A design review of a nanobody against a bacterial DUF4351 domain-containing protein

The target offers a binder a mixed surface. Small and greasy side chains on its helices form a shallow patch with little to grip, and acidic and basic residues lie close around it. A binder has to cover the greasy part while placing each of its own charges near an opposite one, and a charge that suits one spot may be wrong a few residues away.

The target is a DUF4351 domain-containing protein from Bacteria, possibly one domain of it: MPYLSTIERMAIKRGFEKGRSEGRSEGRSEGQALGQAELLARILRRRFGELPAWAERRLAQATSVQLEGWTDRVLDAATLEAVFD

The binder is a 118-residue nanobody, numbered here sequentially along the chain, and its starting sequence is: QVQLQESGGGLVQAGGSLRLSCAASAADFETLVMGWYRQAPGKERAAAAAALNAELTWAADSVKGRFTISRDNAKNTVYLQMNSLKPEDTAVYYCAARKLFDYDYYYWGQGTQVTVSS

Computed backbone of the complex, before any changes:
């Protein structure tokens, strides 16, 4: 059984979509990208437990493009490593 | 576990510039979200800017375009470059740090006073 329920997965997806939309409409795309990184880190920790140092460093060095790709995979990837592929 | 010390505050004329520094004592400094908060007299402490890295930064609308946050991970130091200062920027400025996934727990510096005169 995955770490997250279907209802939690839907709420998480809505949060990512809302954050991107609100950032663009408010002219705060940089702030929304930082917020998305924060949310992604919390989801990863819920799915995979305490993050190893390599994962924390990948998140800390993220670009906006990397965040988008990782966000697309975070709910369905089988392993932590697969999220960051 | 994280200790922070601000410096660079002072008295400056409106339109002037200041650069604040915050030296951190932290393991894995590069993984922390670093930020600057400010508290004007009679007001609540408010976020001014934050950075995870060079690309992922944020600044409040009231300072956007005037204040720039940057960090030097080799020196465990974060900076706030403040340009075009206004009297309403007068406040105690606090350095803050937190883990990326933890919105509820911050490490705080002692603060540095910035006073902008007309």
């Amino acid at each position: 059984m995955p770490y997250l329920s279907t209802i939690e997965r839907m709420a998480i997806k809505r949060g990512f979509e809302k954050g991107r939309s609100e950032g663009r409409s408010e002219g705060r795309s940089e702030g929304q990208a930082l917020g998305q990184a924060e949310l992604l880190a919390r989801i990863l920790r819920r799915r995979f437990g305490e993050l190893p140092a390599w994962a924390e460093r990948r998140l800390a060095q993220a670009t906006s493009v990397q965040l988008e790709g990782w966000t697309d995979r975070v709910l369905d990837a089988a392993t932590l490593e697969a999220v960051f592929d | 576990q994280v200790q922070l010390q601000e410096s660079g505050g002072g008295l400056v004329q409106a339109g002037g510039s200041l650069r604040l520094s915050c030296a951190a004592s932290a393991a894995d400094f590069e993984t922390l979200v670093m930020g600057w908060y400010r508290q004007a007299p009679g007001k609540e402490r408010a976020a001014a800017a934050a950075a995870l890295n060079a690309e992922l930064t944020w600044a409040a609308d009231s300072v956007k375009g005037r204040f720039t946050i940057s960090r030097d991970n080799a020196k465990n130091t974060v900076y706030l470059q403040m340009n075009s200062l206004k009297p309403e920027d007068t406040a105690v400025y606090y350095c803050a740090a937190r883990k990326l996934f933890d919105y509820d727990y911050y490490y705080w510096g002692q603060g540095t006073q910035v006073t902008v005169s007309s």

All structures and binding outcomes described here are computed; none has been measured.

On the target, Ala33, Leu34, Ala37, Ala41, Leu59, Ala60 and Leu67 supply the greasy surface. Glu30, Glu38, Glu50 and Glu56 are acidic, while Arg28, Arg42, Arg45 and Arg57 are basic. In the starting model, the binder's CDR2 lies over target residues 60 to 64 and the nearby helix, and its CDR3 runs along Glu38, Ala41, Arg42 and Arg45. This starting design is the first baseline.

The first mutant carries p.Glu30Asp in the binder's CDR1. It is predicted to be harmless, about level with the baseline, which stays as it is. Glu30 forms a salt bridge with the target's Arg57, and Asp30 forms it too. The binder's Tyr103 loses its contact with target Glu38, at no visible cost. The likely reason for the tie is that the negative charge is kept.

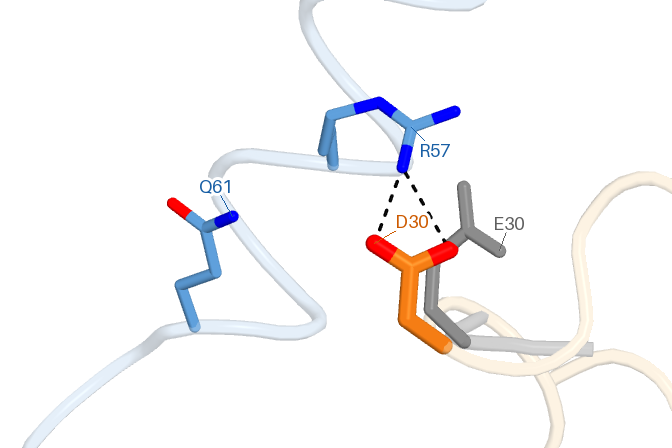
The binder's p.Glu30Asp change, with the old side chain in gray, the new one in orange, and target residues Arg57 and Gln61 in blue. Each close-up shows one of several predicted models, with close polar atoms joined by dashes; some don't hold up in repeat predictions, and the text doesn't count them.

The next mutant has p.Lys99Glu, in CDR3. It is predicted to be very damaging, and the baseline is kept. Lys99 sits near the target's Glu56 without a firm contact. The model settles on no reliable placement for the mutant, so its new contacts are unknown. A plausible reason is charge: glutamate would bring a second negative group towards Glu56.

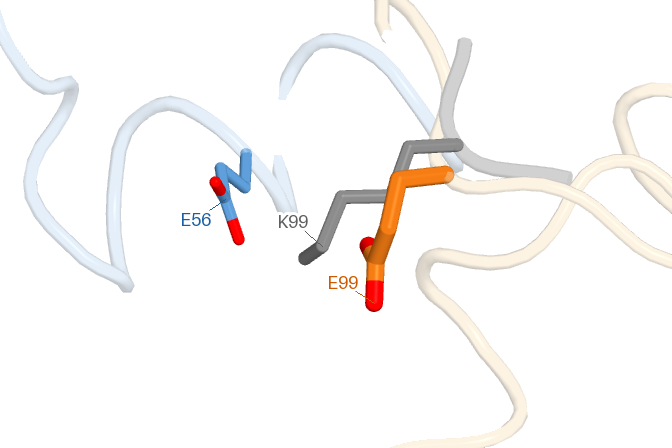
The binder's p.Lys99Glu change laid onto the earlier design's pose, with target residue Glu56.

One position earlier in CDR3, the change is p.Arg98Phe. This mutant underperforms the baseline in silico, by a plain margin, and is not carried forward. Arg98 forms a salt bridge with target Glu38. Phenylalanine has no charge with which to replace it, which probably accounts for the loss, though the mutant's own placement is uncertain.

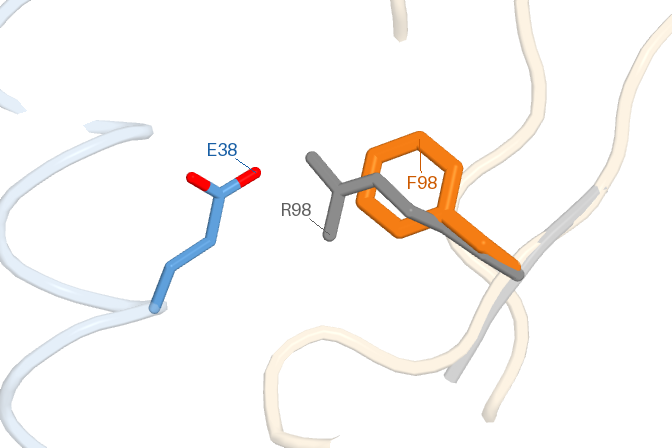
The binder's p.Arg98Phe change laid onto the earlier design's pose, with target residue Glu38.

In CDR2, a mutant carries p.Thr57Arg. It far outperforms the baseline in silico and becomes the new baseline. The contacts explain this only in part. Thr57 lies close to the target's Glu30 and Gly31 without gripping either, and the same is true of Arg57 in the binder. Nearby, the binder's Leu52 gains a contact with target Leu34. The new positive charge near Glu30 may help, even without a defined salt bridge.

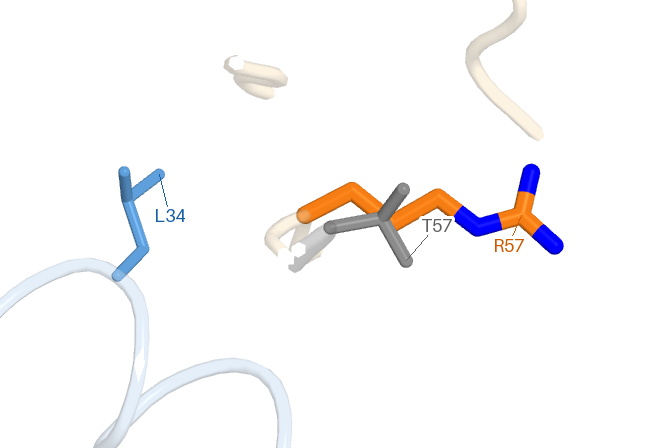
The binder's p.Thr57Arg change, with target residue Leu34.

Three changes come together in the next mutant: p.Leu52Ala and p.Trp58Tyr in CDR2, and p.Leu100Ile in CDR3. The set is computed to be strongly unfavorable, and the baseline stands. Leu52 rests on target Leu34 and Ala60, Trp58 covers Gly31, and Leu100 lies against Ala37, Glu38, Ala41 and Leu59. No dependable pose emerges for the mutant. Less greasy surface at position 52 could contribute, but the three changes cannot be told apart.

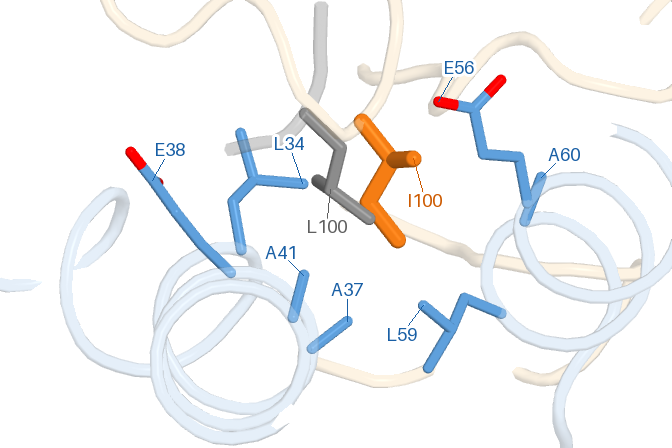
The binder's p.Leu100Ile change, with target residues Leu34, Ala37, Glu38, Ala41, Glu56, Leu59 and Ala60.

The change p.Glu30Asp is now made again, this time on the baseline that carries Arg57 in CDR2. It is again predicted to be tolerated, with no real difference, and the baseline does not move. Here Glu30 only lies near target Arg57 and Ala60, whereas Asp30 makes a salt bridge with that arginine. The extra modelled contact brings no predicted gain, and the contacts do not show why.

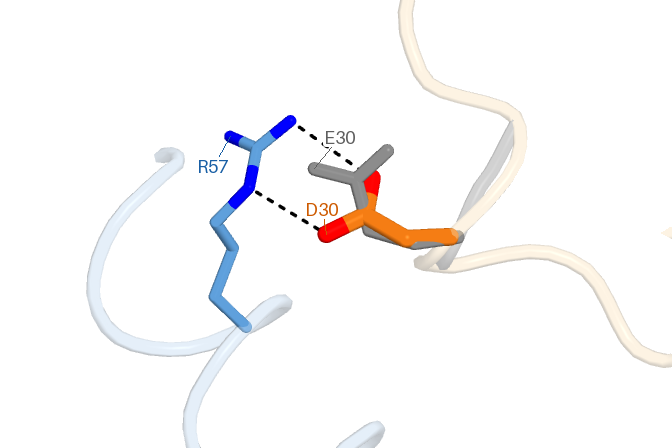
The binder's p.Glu30Asp change on the later baseline, with target residue Arg57.

Back in CDR2, a mutant has p.Glu55Ala. It is predicted to be harmful, plainly so, and is set aside. The side chain of Glu55 hydrogen-bonds to both the side chain and the backbone of target Ser64, and it touches Thr63. Ala55 is left merely near target Glu30. The loss fits alanine's lack of any polar group to make those bonds.

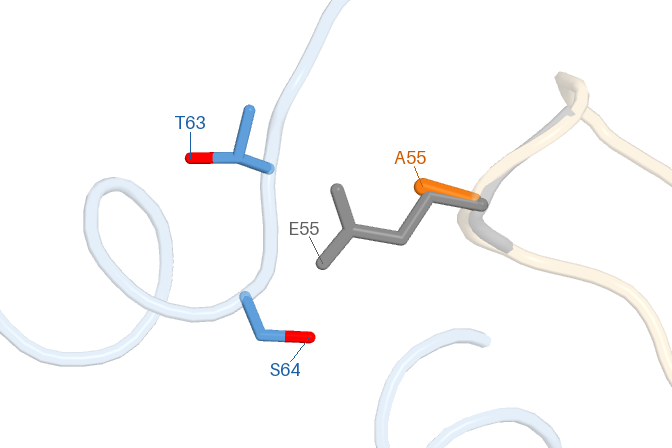
The binder's p.Glu55Ala change, with target residues Thr63 and Ser64.

Also in CDR2, the change is p.Asn53Tyr. This mutant falls far behind the baseline in silico, so Asn53 remains. Its side chain hydrogen-bonds to the backbone of target Ala60 and Ala62. The mutant has no trustworthy placement, but tyrosine is much bulkier and lacks the amide group of asparagine, so it probably cannot take over the same role.

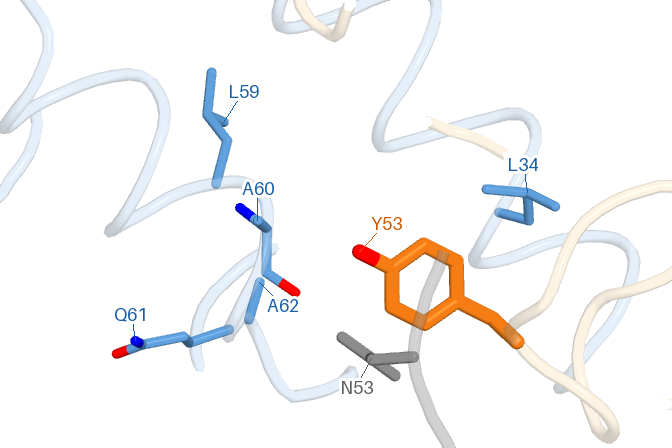
The binder's p.Asn53Tyr change laid onto the earlier design's pose, with target residues Leu34, Leu59, Ala60, Gln61 and Ala62.

Another triple mutant combines p.Thr31Asp in CDR1 with p.Leu100Phe and p.Tyr103Pro in CDR3. Together they are predicted to be severely damaging, and none is kept. Thr31 touches target Glu56, Arg57 and Ala60; Leu100 covers Ala37, Glu38, Ala41 and Leu59; Tyr103 lies on Glu38 and Arg42. The model gives no clear replacement contacts. Asp31 would put a negative charge near Glu56, a possible contributor, but the blame cannot be divided among the three.

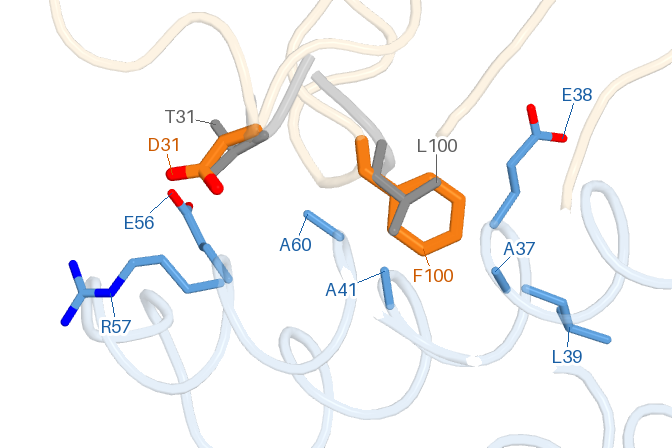
The binder's p.Leu100Phe and p.Thr31Asp changes laid onto the earlier design's pose, with target residues Ala37, Glu38, Leu39, Ala41, Glu56, Arg57 and Ala60.

The arginine gained in CDR2 is then replaced, through p.Arg57Leu in the binder. The mutant is computed to be unfavorable, by a plain margin, and Arg57 stays in the baseline. Leu57 gains a backbone-to-backbone hydrogen bond with target Gly31, yet this does not rescue it. The result fits the idea that a positive charge near target Glu30 is useful, although the arginine itself makes no firm contact there.

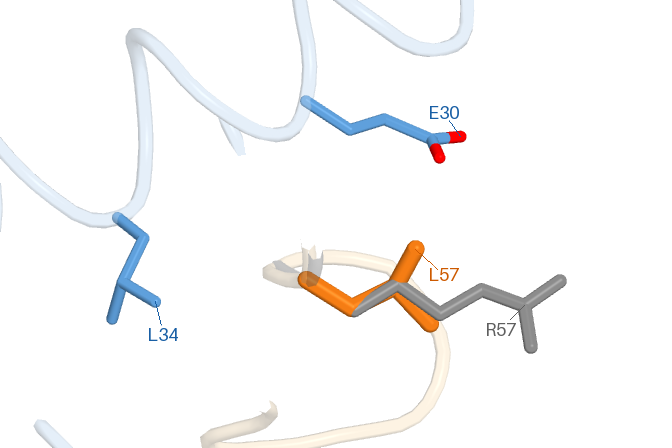
The binder's p.Arg57Leu change, with the old binder laid onto the new pose and target residues Glu30 and Leu34.

The next set is p.Leu52Asp and p.Glu55Tyr in CDR2, with p.Phe101Leu in CDR3. It underperforms the baseline by a wide margin in silico and is dropped. In the baseline, Leu52 covers target Leu34 and Ala60, Glu55 holds Ser64 and touches Thr63, and Phe101 lies across Ala41, Arg42 and Arg45. No reliable pose is found for the mutant. A charged aspartate suits the greasy surface under position 52 poorly, but its share of the loss is not isolated.

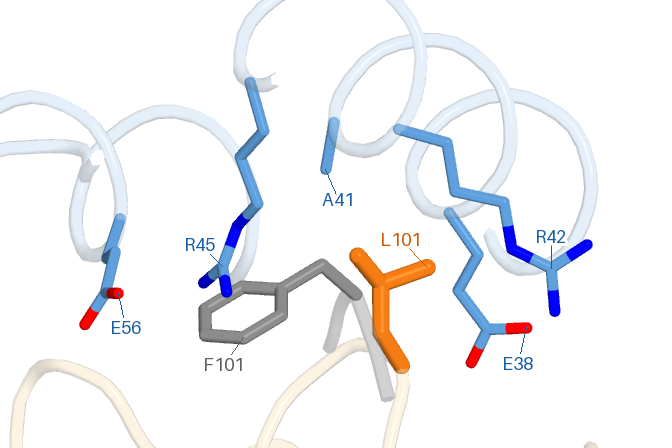
The binder's p.Phe101Leu change, with target residues Glu38, Ala41, Arg42, Arg45 and Glu56.

A further mutant joins p.Glu30Asp in CDR1 to p.Lys99Arg and p.Tyr103Arg in CDR3. It is predicted to be advantageous, by a plain margin, and all three changes enter the baseline. Asp30 makes a salt bridge with target Arg57. Lys99 already pairs with Glu56 in this baseline, and Arg99 pairs with both Glu50 and Glu56. Arg103 rests against target Arg42, a like charge, in place of tyrosine's contacts with Glu38 and Arg42. The wider pairing at position 99 may help, but the trio is not separated, and p.Glu30Asp alone was neutral.

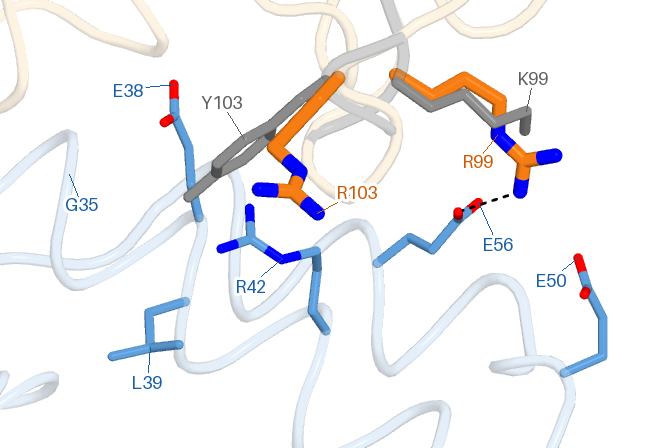
The binder's p.Tyr103Arg and p.Lys99Arg changes, with target residues Gly35, Glu38, Leu39, Arg42, Glu50 and Glu56.

On this baseline, CDR3 takes p.Phe101Glu. The mutant is predicted to be very harmful, and Phe101 is retained. Glu101 still touches target Ala41 and Arg42 but loses Arg45, and no salt bridge with either arginine appears. The pose also shifts: the binder's Leu52 leaves Leu34, and its Leu56 leaves Ala62. Losing a large aromatic surface is the likely reason, and the negative charge does not make up for it.

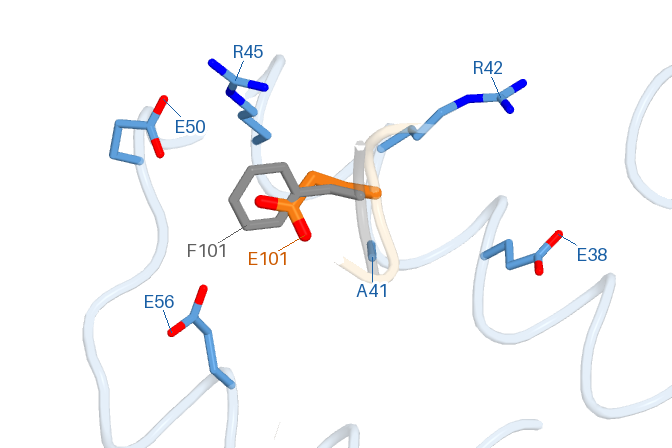
The binder's p.Phe101Glu change, with target residues Glu38, Ala41, Arg42, Arg45, Glu50 and Glu56.

Farther along CDR3, a mutant has p.Tyr106Arg. It outperforms the baseline in silico, clearly, and Arg106 is carried forward. Neither Tyr106 nor Arg106 holds a steady contact with the target, so the interface does not explain the gain.

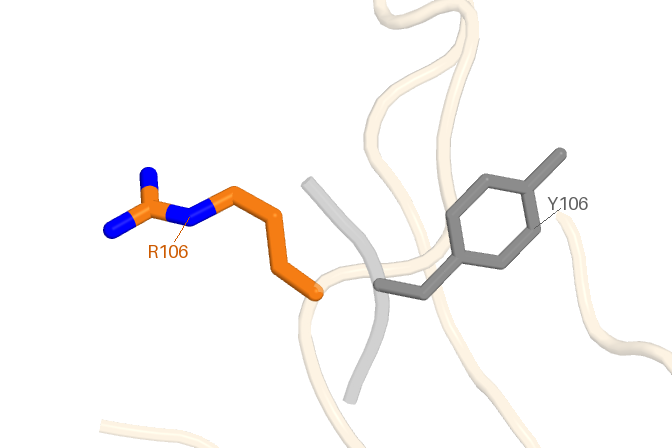
The binder's p.Tyr106Arg change, with no target residue close enough to be drawn.

CDR2 is then altered at three places: p.Asn53Leu, p.Glu55Gln and p.Leu56Trp. This mutant is computed to be highly unfavorable, and the baseline holds. Leu53 lies on target Leu34 and Ala60 but gives up asparagine's hydrogen bonds to the backbone of Ala60 and Ala62. Gln55 loses Ser64 and Thr63. Trp56 gains Glu30 and Thr63 while losing Ala62 and Leu67. The pose moves, pulling the binder's Leu52 off Leu34 and Ala60 and its Trp58 off Gly31, while Phe101 gains Leu51. Lost polar bonds probably outweigh the added greasy contact, though no single change can be blamed.

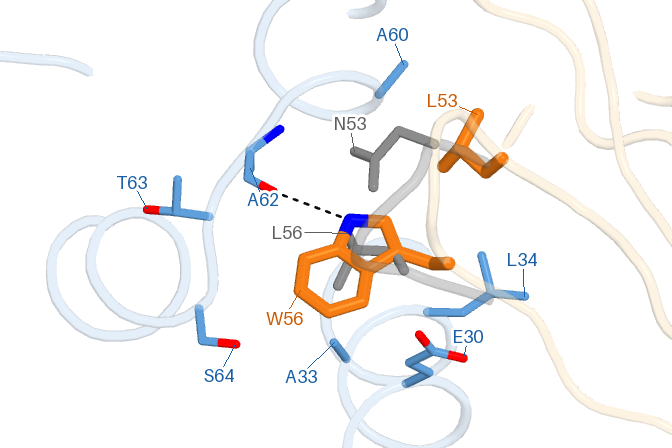
The binder's p.Leu56Trp and p.Asn53Leu changes, with target residues Glu30, Ala33, Leu34, Ala60, Ala62, Thr63 and Ser64.

One more mutant combines p.Glu55Asp and p.Leu56Asn in CDR2 with p.Arg99Asn in CDR3. It is predicted to be far more damaging than tolerable, and the baseline is unchanged. Asp55 keeps Thr63 but not the hydrogen bonds to Ser64. Asn56 hydrogen-bonds to the backbone of Ala62, yet loses leucine's contacts with Ala33, Leu34 and Leu67. Asn99 makes no steady contact, so the salt bridges with Glu50 and Glu56 vanish. Phe101 gains Leu51 and Glu56, while Thr31, Leu52 and Trp58 lose Glu56, Leu34 and Gly31 respectively. The loss of charge pairing at position 99 is one likely factor among several.

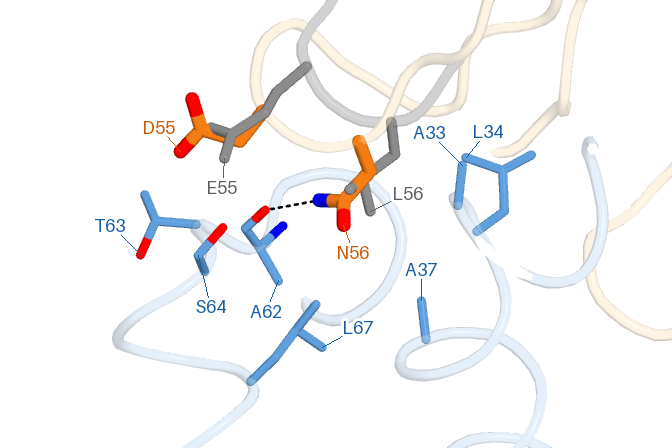
The binder's p.Leu56Asn and p.Glu55Asp changes, with target residues Ala33, Leu34, Ala37, Ala62, Thr63, Ser64 and Leu67.

The best design overall is therefore the baseline with p.Glu30Asp, p.Thr57Arg, p.Lys99Arg, p.Tyr103Arg and p.Tyr106Arg. It is predicted to be far better than the start, with a confidently modelled interface: QVQLQESGGGLVQAGGSLRLSCAASAADFDTLVMGWYRQAPGKERAAAAAALNAELRWAADSVKGRFTISRDNAKNTVYLQMNSLKPEDTAVYYCAARRLFDRDYRYWGQGTQVTVSS

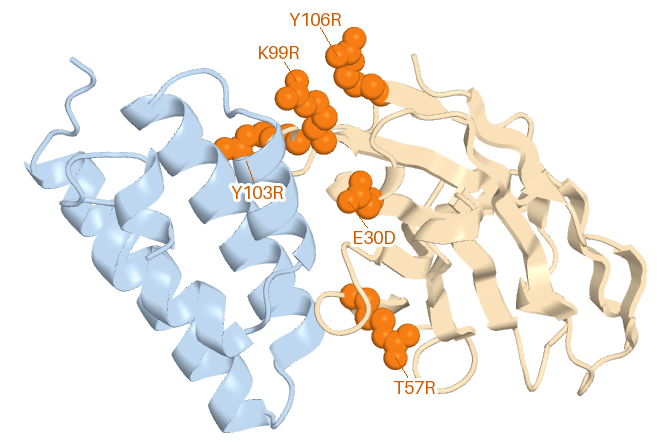
The whole final complex, with the target in pale blue, the binder in pale orange, and the side chains that differ from the start as orange spheres.

The predictions favor a binder that keeps greasy side chains over the target's alanines and leucines and matches charge around them. In CDR2, Asn53 and Glu55 look like the polar anchors, holding the backbone of Ala60 and Ala62 and both parts of Ser64. Tyrosine at 53 and alanine at 55 each lose ground alone. Leucine at 53, and tyrosine, glutamine or aspartate at 55, appear only in losing combinations, so the case against them is weaker. Leucines at 52, 56 and 100 and tryptophan at 58 cover the greasy patch and Gly31. Every set that alters them does badly, but none of them is tested alone.

In CDR3, position 98 favors a positive charge facing Glu38, and position 99 favors one facing Glu50 and Glu56. Glutamate at 99 is strongly disfavored. Arginine there belongs to a winning set, without proof that it drives the gain. Position 101 favors a large aromatic over Ala41, Arg42 and Arg45; glutamate is a poor substitute despite the arginines nearby. In CDR1, either acid at position 30 serves opposite target Arg57.

Arginine at binder position 57 is supported twice, by the large gain when it arrives and the loss when leucine replaces it. Arginine at 106 is also favored, for reasons the contacts do not show. Arginine at 103 is less certain, because it came with other changes and sits near target Arg42. The main things to avoid are negative charge near Glu56, loss of the polar anchors in CDR2, and the assumption that a new contact, such as the one leucine makes at position 57, means a better predicted binder.